Engineer: The binder covers a hydrophobic helical patch, edged by charged residues, on the transcriptional regulator MraZ from Alphaproteobacteria.

Target: MARRFRGESQHKVDKKGRVSIPASFRRVLVQGDTDSDGENPNVVIVYGDHRRNYLECYTMAAMDEVDDMIARLPRGSKNRRMLERLFSGQSHQTQVDDTGRLVLPQKLREKIGIDDEAFFVATGDTFQIWNPAAYEEDARKTEEWLDDLPDDFDPLTLLDGASPEAAPETPGPDASAGDTGSE

Starting 91-residue minibinder: SDLEQFKAQREEASREVNALRRRIRQLRAALKRLKEMLKRSKNKAYYRRLIRIVRAWIARNKQRLFRAESRYYILQKFIFILEYYHAQESQ

Folding the sequences together gives this model.
Amino acid sequence: MARRFRGESQHKVDKKGRVSIPASFRRVLVQGDTDSDGENPNVVIVYGDHRRNYLECYTMAAMDEVDDMIARLPRGSKNRRMLERLFSGQSHQTQVDDTGRLVLPQKLREKIGIDDEAFFVATGDTFQIWNPAAYEEDARKTEEWLDDLPDDFDPLTLLDGASPEAAPETPGPDASAGDTGSE
Amino acid sequence: SDLEQFKAQREEASREVNALRRRIRQLRAALKRLKEMLKRSKNKAYYRRLIRIVRAWIARNKQRLFRAESRYYILQKFIFILEYYHAQESQ
Repeated sequence: MARRFRGESQHKVDKKGRVSIPASFRRVLVQGDTDSDGENPNVVIVYGDHRRNYLECYTMAAMDEVDDMIARLPRGSKNRRMLERLFSGQSHQTQVDDTGRLVLPQKLREKIGIDDEAFFVATGDTFQIWNPAAYEEDARKTEEWLDDLPDDFDPLTLLDGASPEAAPETPGPDASAGDTGSE
Repeated sequence: SDLEQFKAQREEASREVNALRRRIRQLRAALKRLKEMLKRSKNKAYYRRLIRIVRAWIARNKQRLFRAESRYYILQKFIFILEYYHAQESQ
């Protein structure tokens, strides 16, 4: 039973913005979607983060959790309005069709520079859709940064960093024991 | 503050993830022992029933683990967003 997104791949995008998604990603979307009939899973595409060259895609279950956390903030508060704008306003819910394709609206394709190809990459609880050239450039910069690190660098030290994207401020889940594969 | 609350919730989620991983490891070890006892026992039905129960517990704890991991990563995103927004206001 698939519970997390895994892997990466590149897929062609047609003139109407239809693109096949990895079959394993479709299965994860189905598992996270109690609102569908189990055949055409919903996905929520979050696109409001202008700092990123990708679209971030959530299962319905993950988005429900996001919505619950936002709803616990005081009504009308600045932080709640900001999170609602980012996750509710600047999001697009769509379905994966019978053939395993989803439609990327033209506005979203233009935002990240997708023409006739899209690159899919799993990030665990979500997956990302990239312009392939932008992903390749980002990957090259990451490789250059890693090549400049000392040979004895322990990547787990990134989990102790101050940046939320790099690591949590408290010890995170044990990464070495994080394999939750099926039994 | 909201940021402090999210950080506390992230730490709680992290502790829950770690506890569930340990429990699943313990249940997997118990399952392995039960499978060995099944091979040696004349009372196959008894050990098959116990194995079925332990497998059900593993499945339940894996669902809880999945939800706790999801909460952890969502809280990381919220913390990042709030810290970014706070930095913008300081400029």

Analyst: Nothing here is measured; structures and outcomes alike are computed predictions. Mutations always refer to the binder, whose second helix supplies most of the interface.

Engineer: The first step is A59Q/Q63D/Y72W, on that helix. Only Y72 has steady contacts, with target G172 and P173.

Analyst: Predicted binding is stronger, making this the working design. The binder shifts, D63 pairs with target R3, and W72 meets target A167. The new salt bridge may help, though no mutation is isolated.

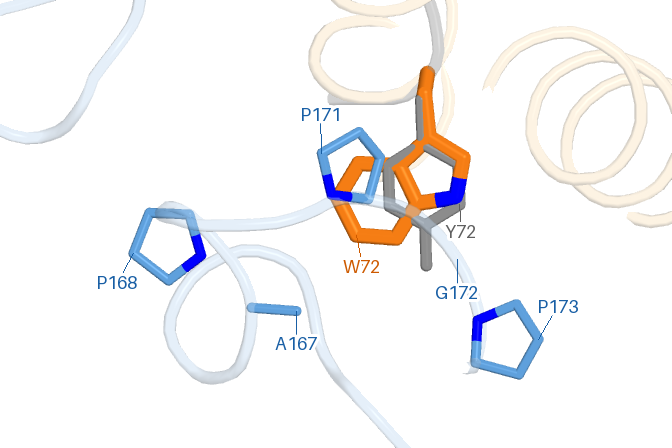
Y72W near target A167, G172 and P173, with the old side chain gray, the new orange and target residues blue. Here and below, any dashes link polar atoms that lie close in one sampled model; the text goes by what most predictions agree on, which may be fewer bonds.

Engineer: What about R22A/F66Q/S70T? R22 has no steady partner, F66 lies against target R3, and S70 grazes target D125.

Analyst: It is predicted to be tolerated, without gain, so the working design stays. Q66 hydrogen-bonds to the target's R3 backbone and T70 to its D125, perhaps offset by D63 losing its salt bridge.

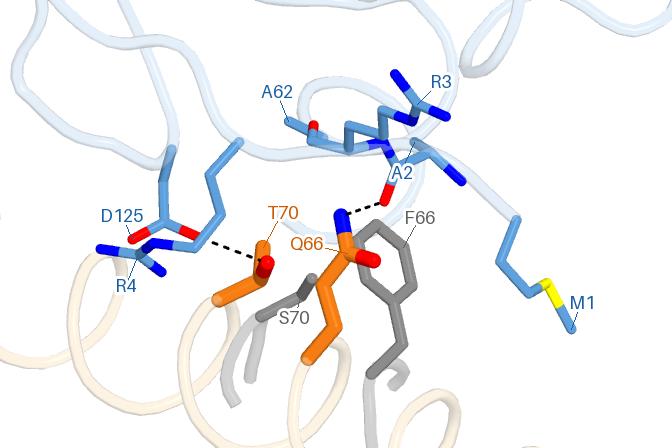
F66Q/S70T near target R3 and D125.

Engineer: And R25S/F78Y/Y85K? R25 is free of the target, Y85 touches its M82, and F78 sits among its V66, M69, I70, L83 and F87.

Analyst: The calculation strongly disfavors it and finds no reliable pose. A hydroxyl or a charge may be costly on this nonpolar surface.

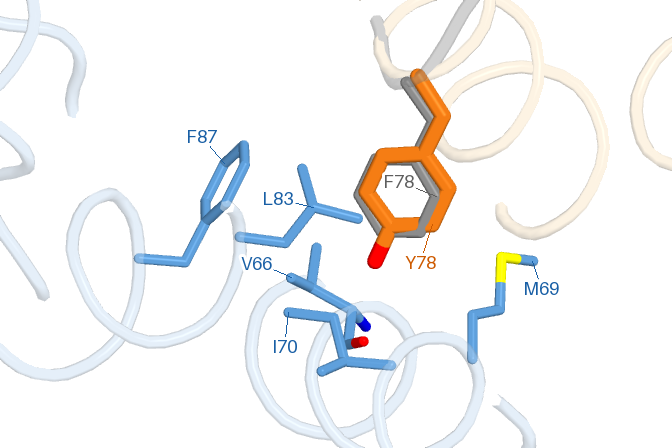
F78Y overlaid on the earlier pose, among target V66, M69 and F87.

Engineer: In F66Q/Y73T/F80D, the old rings touch target R3, D125 with P171, and R52, respectively.

Analyst: This is predicted to be advantageous and is kept. Q66 hydrogen-bonds to the target's A2 backbone, and T73 grazes its D125. D80 forms salt bridges with target R51 and R52, which plausibly outweigh repulsion from target D49.

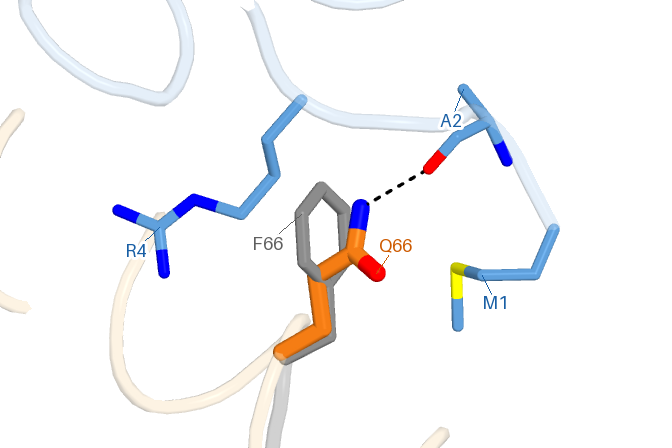
F66Q near target M1, A2 and R4, with the old binder overlaid on the new pose.

Engineer: How does E69Q/S70T/Q76T/K77R fare? E69 pairs with target R4 and K77 with target E56, S70 hydrogen-bonds to target D125, and Q76 lacks a partner.

Analyst: It is predicted to strengthen binding and carries forward. The partners persist, with Q69 now using a hydrogen bond. T70 adds packing against target A62, and D63 regains target R3, either of which could contribute.

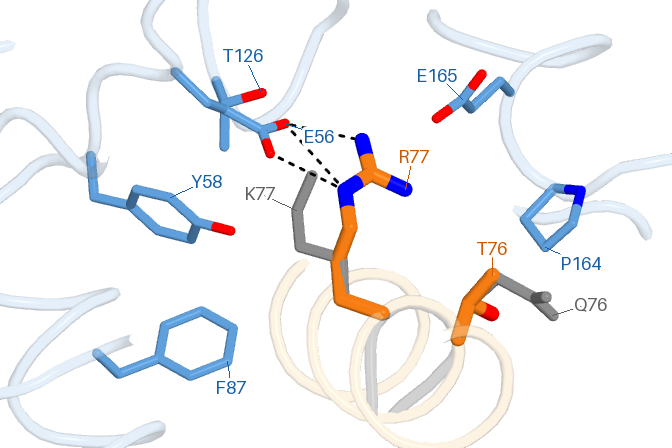
K77R/Q76T near target E56, Y58 and T126, with the old binder overlaid on the new pose.

Engineer: Next is N18W/Q66D/Y84S. N18 has no steady contact, Q66 hydrogen-bonds to the target's R3 backbone, and Y84 rests on target H50 and R51, hydrogen-bonding to the histidine.

Analyst: Predicted binding is weaker. W18 reaches target P168, but D66 only packs against target R3, and S84 just brushes target R51. Losing the hydrogen bonds and ring packing probably outweighs the addition.

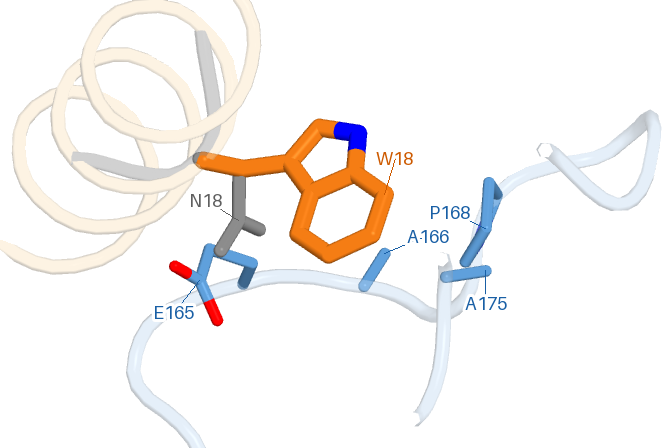
N18W near target P168, with the old binder overlaid on the new pose.

Engineer: What of F6T/A8K/D80A/I81W? On the first helix, F6 touches target L73 and L83, while A8 is unengaged. D80 pairs with target R51 and R52, and I81 nestles among target M82, L83, L86 and F87.

Analyst: It is predicted to be severely damaging, leaving no dependable pose. Tryptophan may overfill the site while other mutations remove packing and charge pairing.

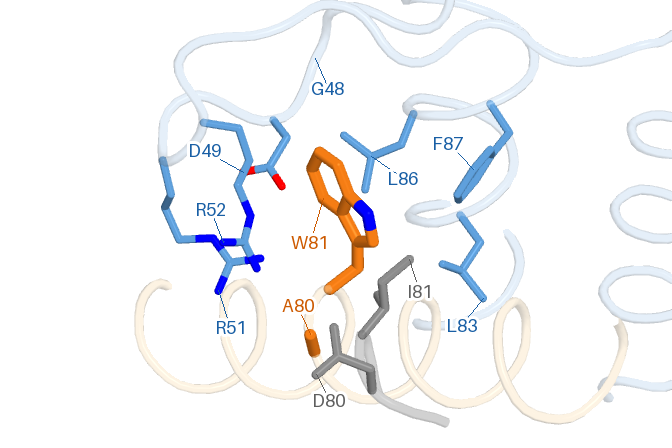
I81W/D80A near target R51, R52, L86 and F87.

Engineer: And E16I/L75A/Y85M? E16 has no partner, L75 contacts target M69, and Y85 contacts target M82.

Analyst: The calculation favors it, and it becomes the working design. M85 keeps target M82, A75 grazes target M69, and binder R71 gains a salt bridge with target E65. Reduced bulk may let the helix settle differently.

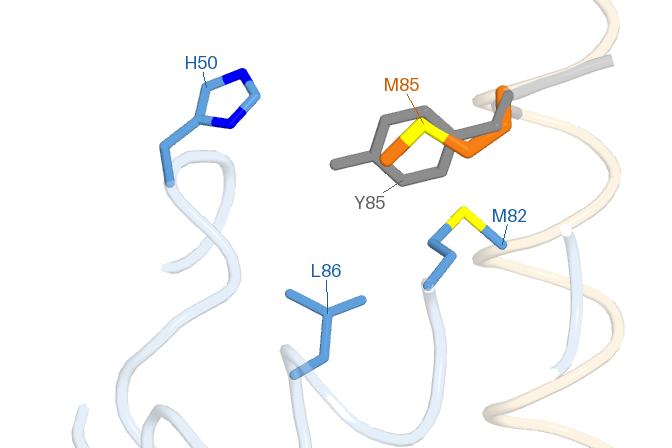
Y85M near target H50, M82 and L86.

Engineer: Then R71I/A75V/F78Y changes that bridging arginine, the alanine beside target M69, and the phenylalanine in the hydrophobic patch.

Analyst: Predicted binding is far weaker, with no trustworthy placement. The tyrosine hydroxyl is again suspect, although removing the salt bridge could also matter.

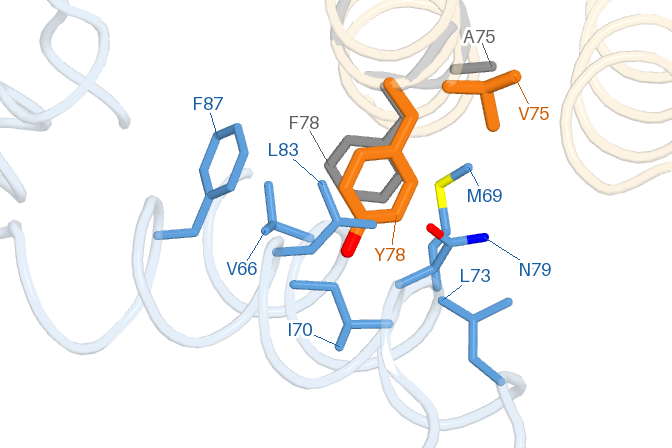
F78Y/A75V overlaid on the earlier pose, near target M69, L73 and L83.

Engineer: How about F6K/I79F/I81V? F6 and I81 both touch target L83 and its hydrophobic neighbors, whereas I79 has no steady contact.

Analyst: This is predicted to weaken binding greatly. K6 hardly reaches target L73, V81 loses target M82 and F87, and F79 finds no partner. The patch is probably less well covered.

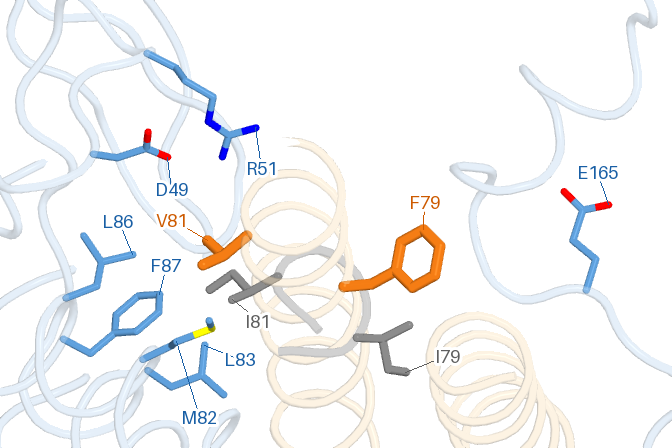
I81V/I79F near target M82, L83, L86 and F87.

Engineer: In V17I/L20V/I53Q/T73G, only T73 engages the target, packing against and hydrogen-bonding to its D125.

Analyst: The step is predicted to be advantageous and is retained. G73 merely skims target D125, and the others remain unengaged. The contacts do not explain the gain.

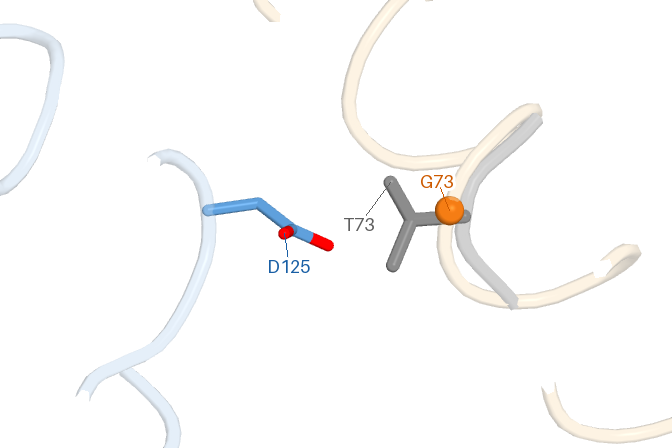
T73G beside target D125.

Engineer: What happens with Q66S/Q69K/A75R? Q66 hydrogen-bonds to target R3 and Q31, Q69 lies against target R4, and A75 grazes target M69.

Analyst: The calculation heavily disfavors it. R75 pairs with target E65, but S66 loses those hydrogen bonds, and K69 brings positive charge beside target R4. That basic stretch probably repels lysine.

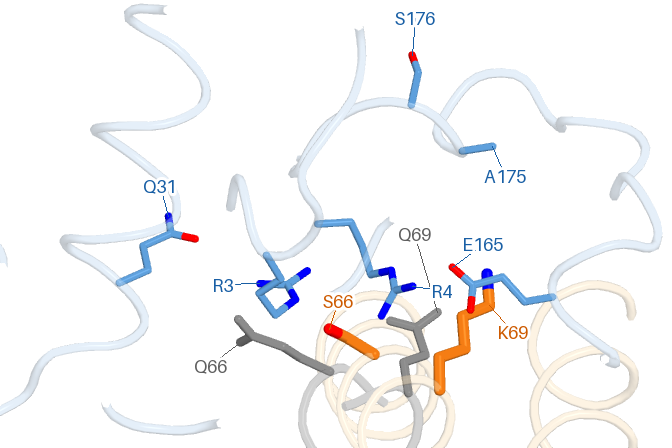
Q69K/Q66S near target R3, R4 and Q31.

Engineer: And D2H/F6S/Q9V/R77H? D2 touches target L73 and N79, F6 target L73 and L83, and Q9 brushes target M69 and R72. R77 bridges target E56 and D125 and hydrogen-bonds to its T126.

Analyst: Predicted binding is much weaker. H2 adds contacts and V9 stays marginal, but S6 disengages, and H77 trades the salt bridges for hydrogen bonds to target R52 and Y58. Shorter and mostly neutral, histidine likely suits the acidic site poorly.

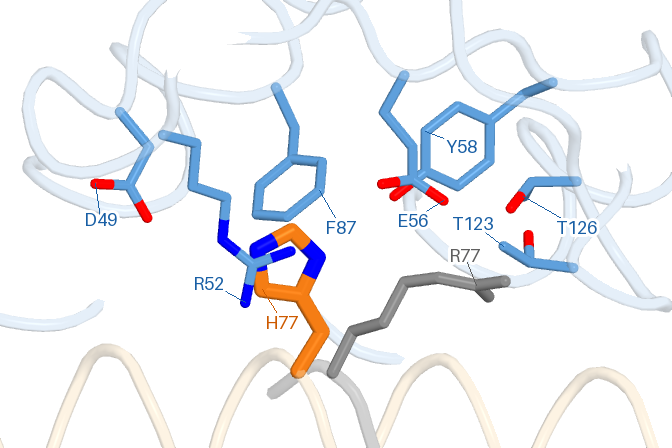
R77H near target R52, E56 and Y58.

Engineer: Consider Q69L/R71Q/I74V/F78Y. Q69 touches target R4, R71 pairs with target E65, and I74 covers target E65, V66 and M69, beside F78 in the patch.

Analyst: It is predicted to be highly damaging, and no pose is convincing. Thinner packing and a lost charge pair may compound the cost of burying a hydroxyl.

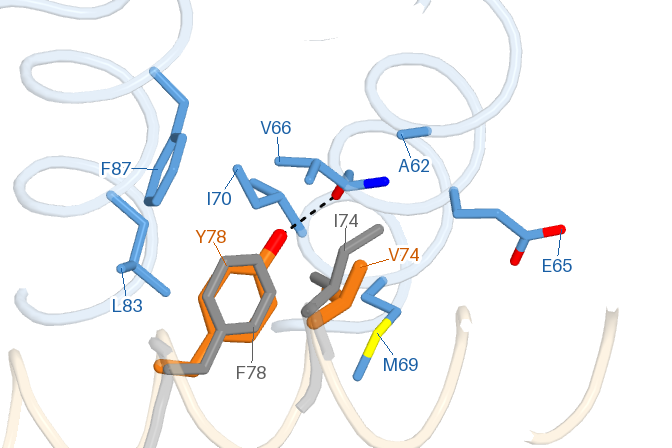
F78Y/I74V near target E65, V66 and M69.

Engineer: R21L/R28Y/F78Y combines the same patch mutation with changes to first-helix arginines that lack steady contacts.

Analyst: Predicted binding is far weaker, again without a settled pose. Since only F78 was at the interface, this is the clearest suggestion that its site rejects a hydroxyl.

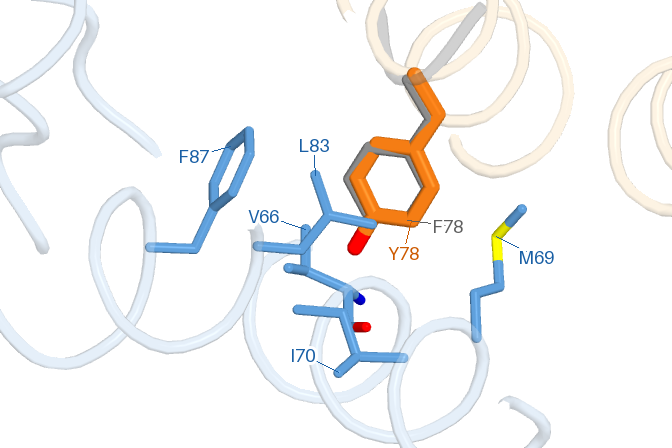
F78Y overlaid on the earlier pose, among target I70, L83 and F87.

Engineer: What about S14I/G73V/Y84Q? S14 is unengaged, G73 skims target D125, and Y84 rests on target H50 and R51.

Analyst: It is strongly disfavored by the calculation. I14 and V73 add no contacts, while Q84 hydrogen-bonds to target R51 but loses target H50. That loss may matter, as may the binder's shift.

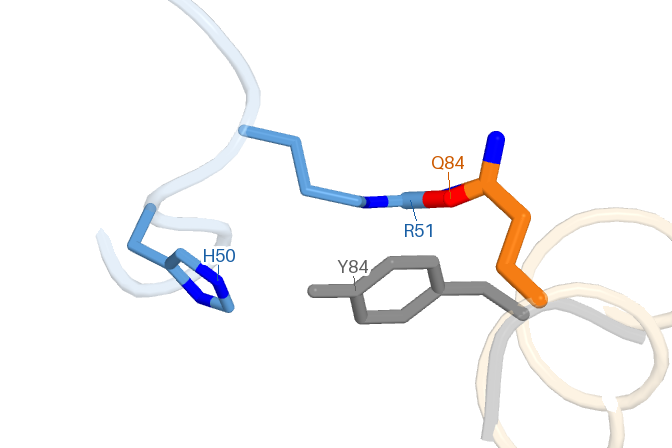
Y84Q beside target H50 and R51.

Engineer: And R21S/Q69S/F78L/Y84F? R21 has no partner, Q69 touches target R4, F78 fills the patch, and Y84 hydrogen-bonds to target H50.

Analyst: This is predicted to weaken binding sharply. S69 only grazes the target, L78 misses target V66 and I70, and F84 keeps target R51 but not H50. Ring size seems useful at binder position 78, and the hydroxyl at 84.

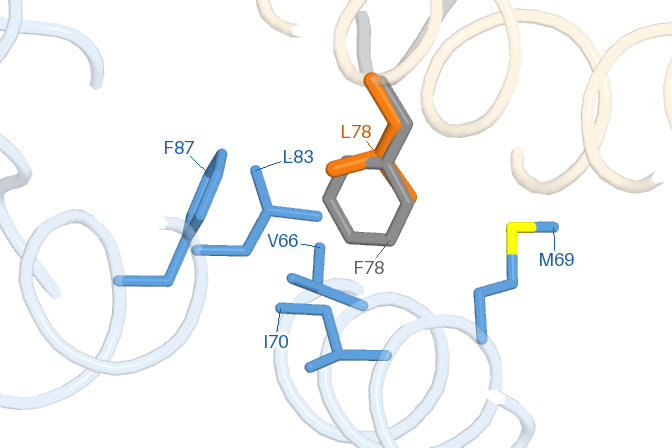
F78L among target V66, M69, I70, L83 and F87.

Engineer: Which design comes out best?

Analyst: The working design after V17I/L20V/I53Q/T73G, with predicted binding far stronger than at the start. It also carries E16I/A59Q/Q63D/F66Q/E69Q/S70T/Y72W/L75A/Q76T/K77R/F80D/Y85M.

Final design: SDLEQFKAQREEASRIINAVRRRIRQLRAALKRLKEMLKRSKNKAYYRRLIRQVRAWIQRNKDRLQRAQTRWGIATRFIDILEYMHAQESQ

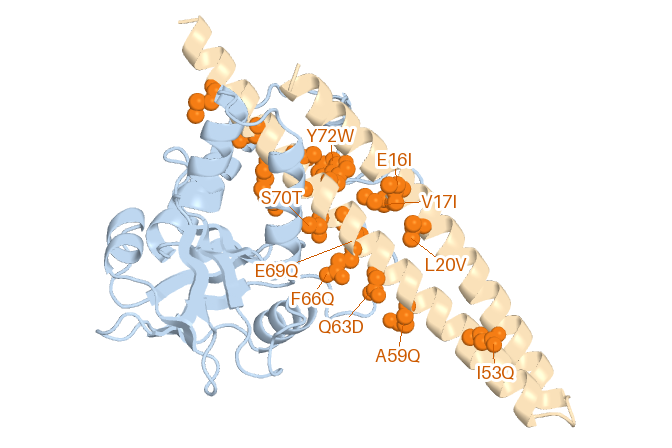
The final complex, with the target pale blue, the binder pale orange and side chains that differ from the start as orange spheres.

Engineer: So what does this target want from a binder?

Analyst: The predictions favor closely fitted hydrophobic side chains, binder F6, I74, F78 and I81, over the helical patch. Around them, they favor complementary charges: D63 for target R3, R71 for target E65, R77 for target E56 and D125, and D80 for target R51 and R52. Neutral Q66 and Q69 suit the target's basic N-terminus, and Y84 offers a ring and a hydroxyl to target H50.

Because mutations come in groups, individual preferences remain inferences. On the binder, the predictions argue against tyrosine or leucine at 78, resizing I81, polar replacements for F6, lysine at 69, histidine at 77, and giving up Y84.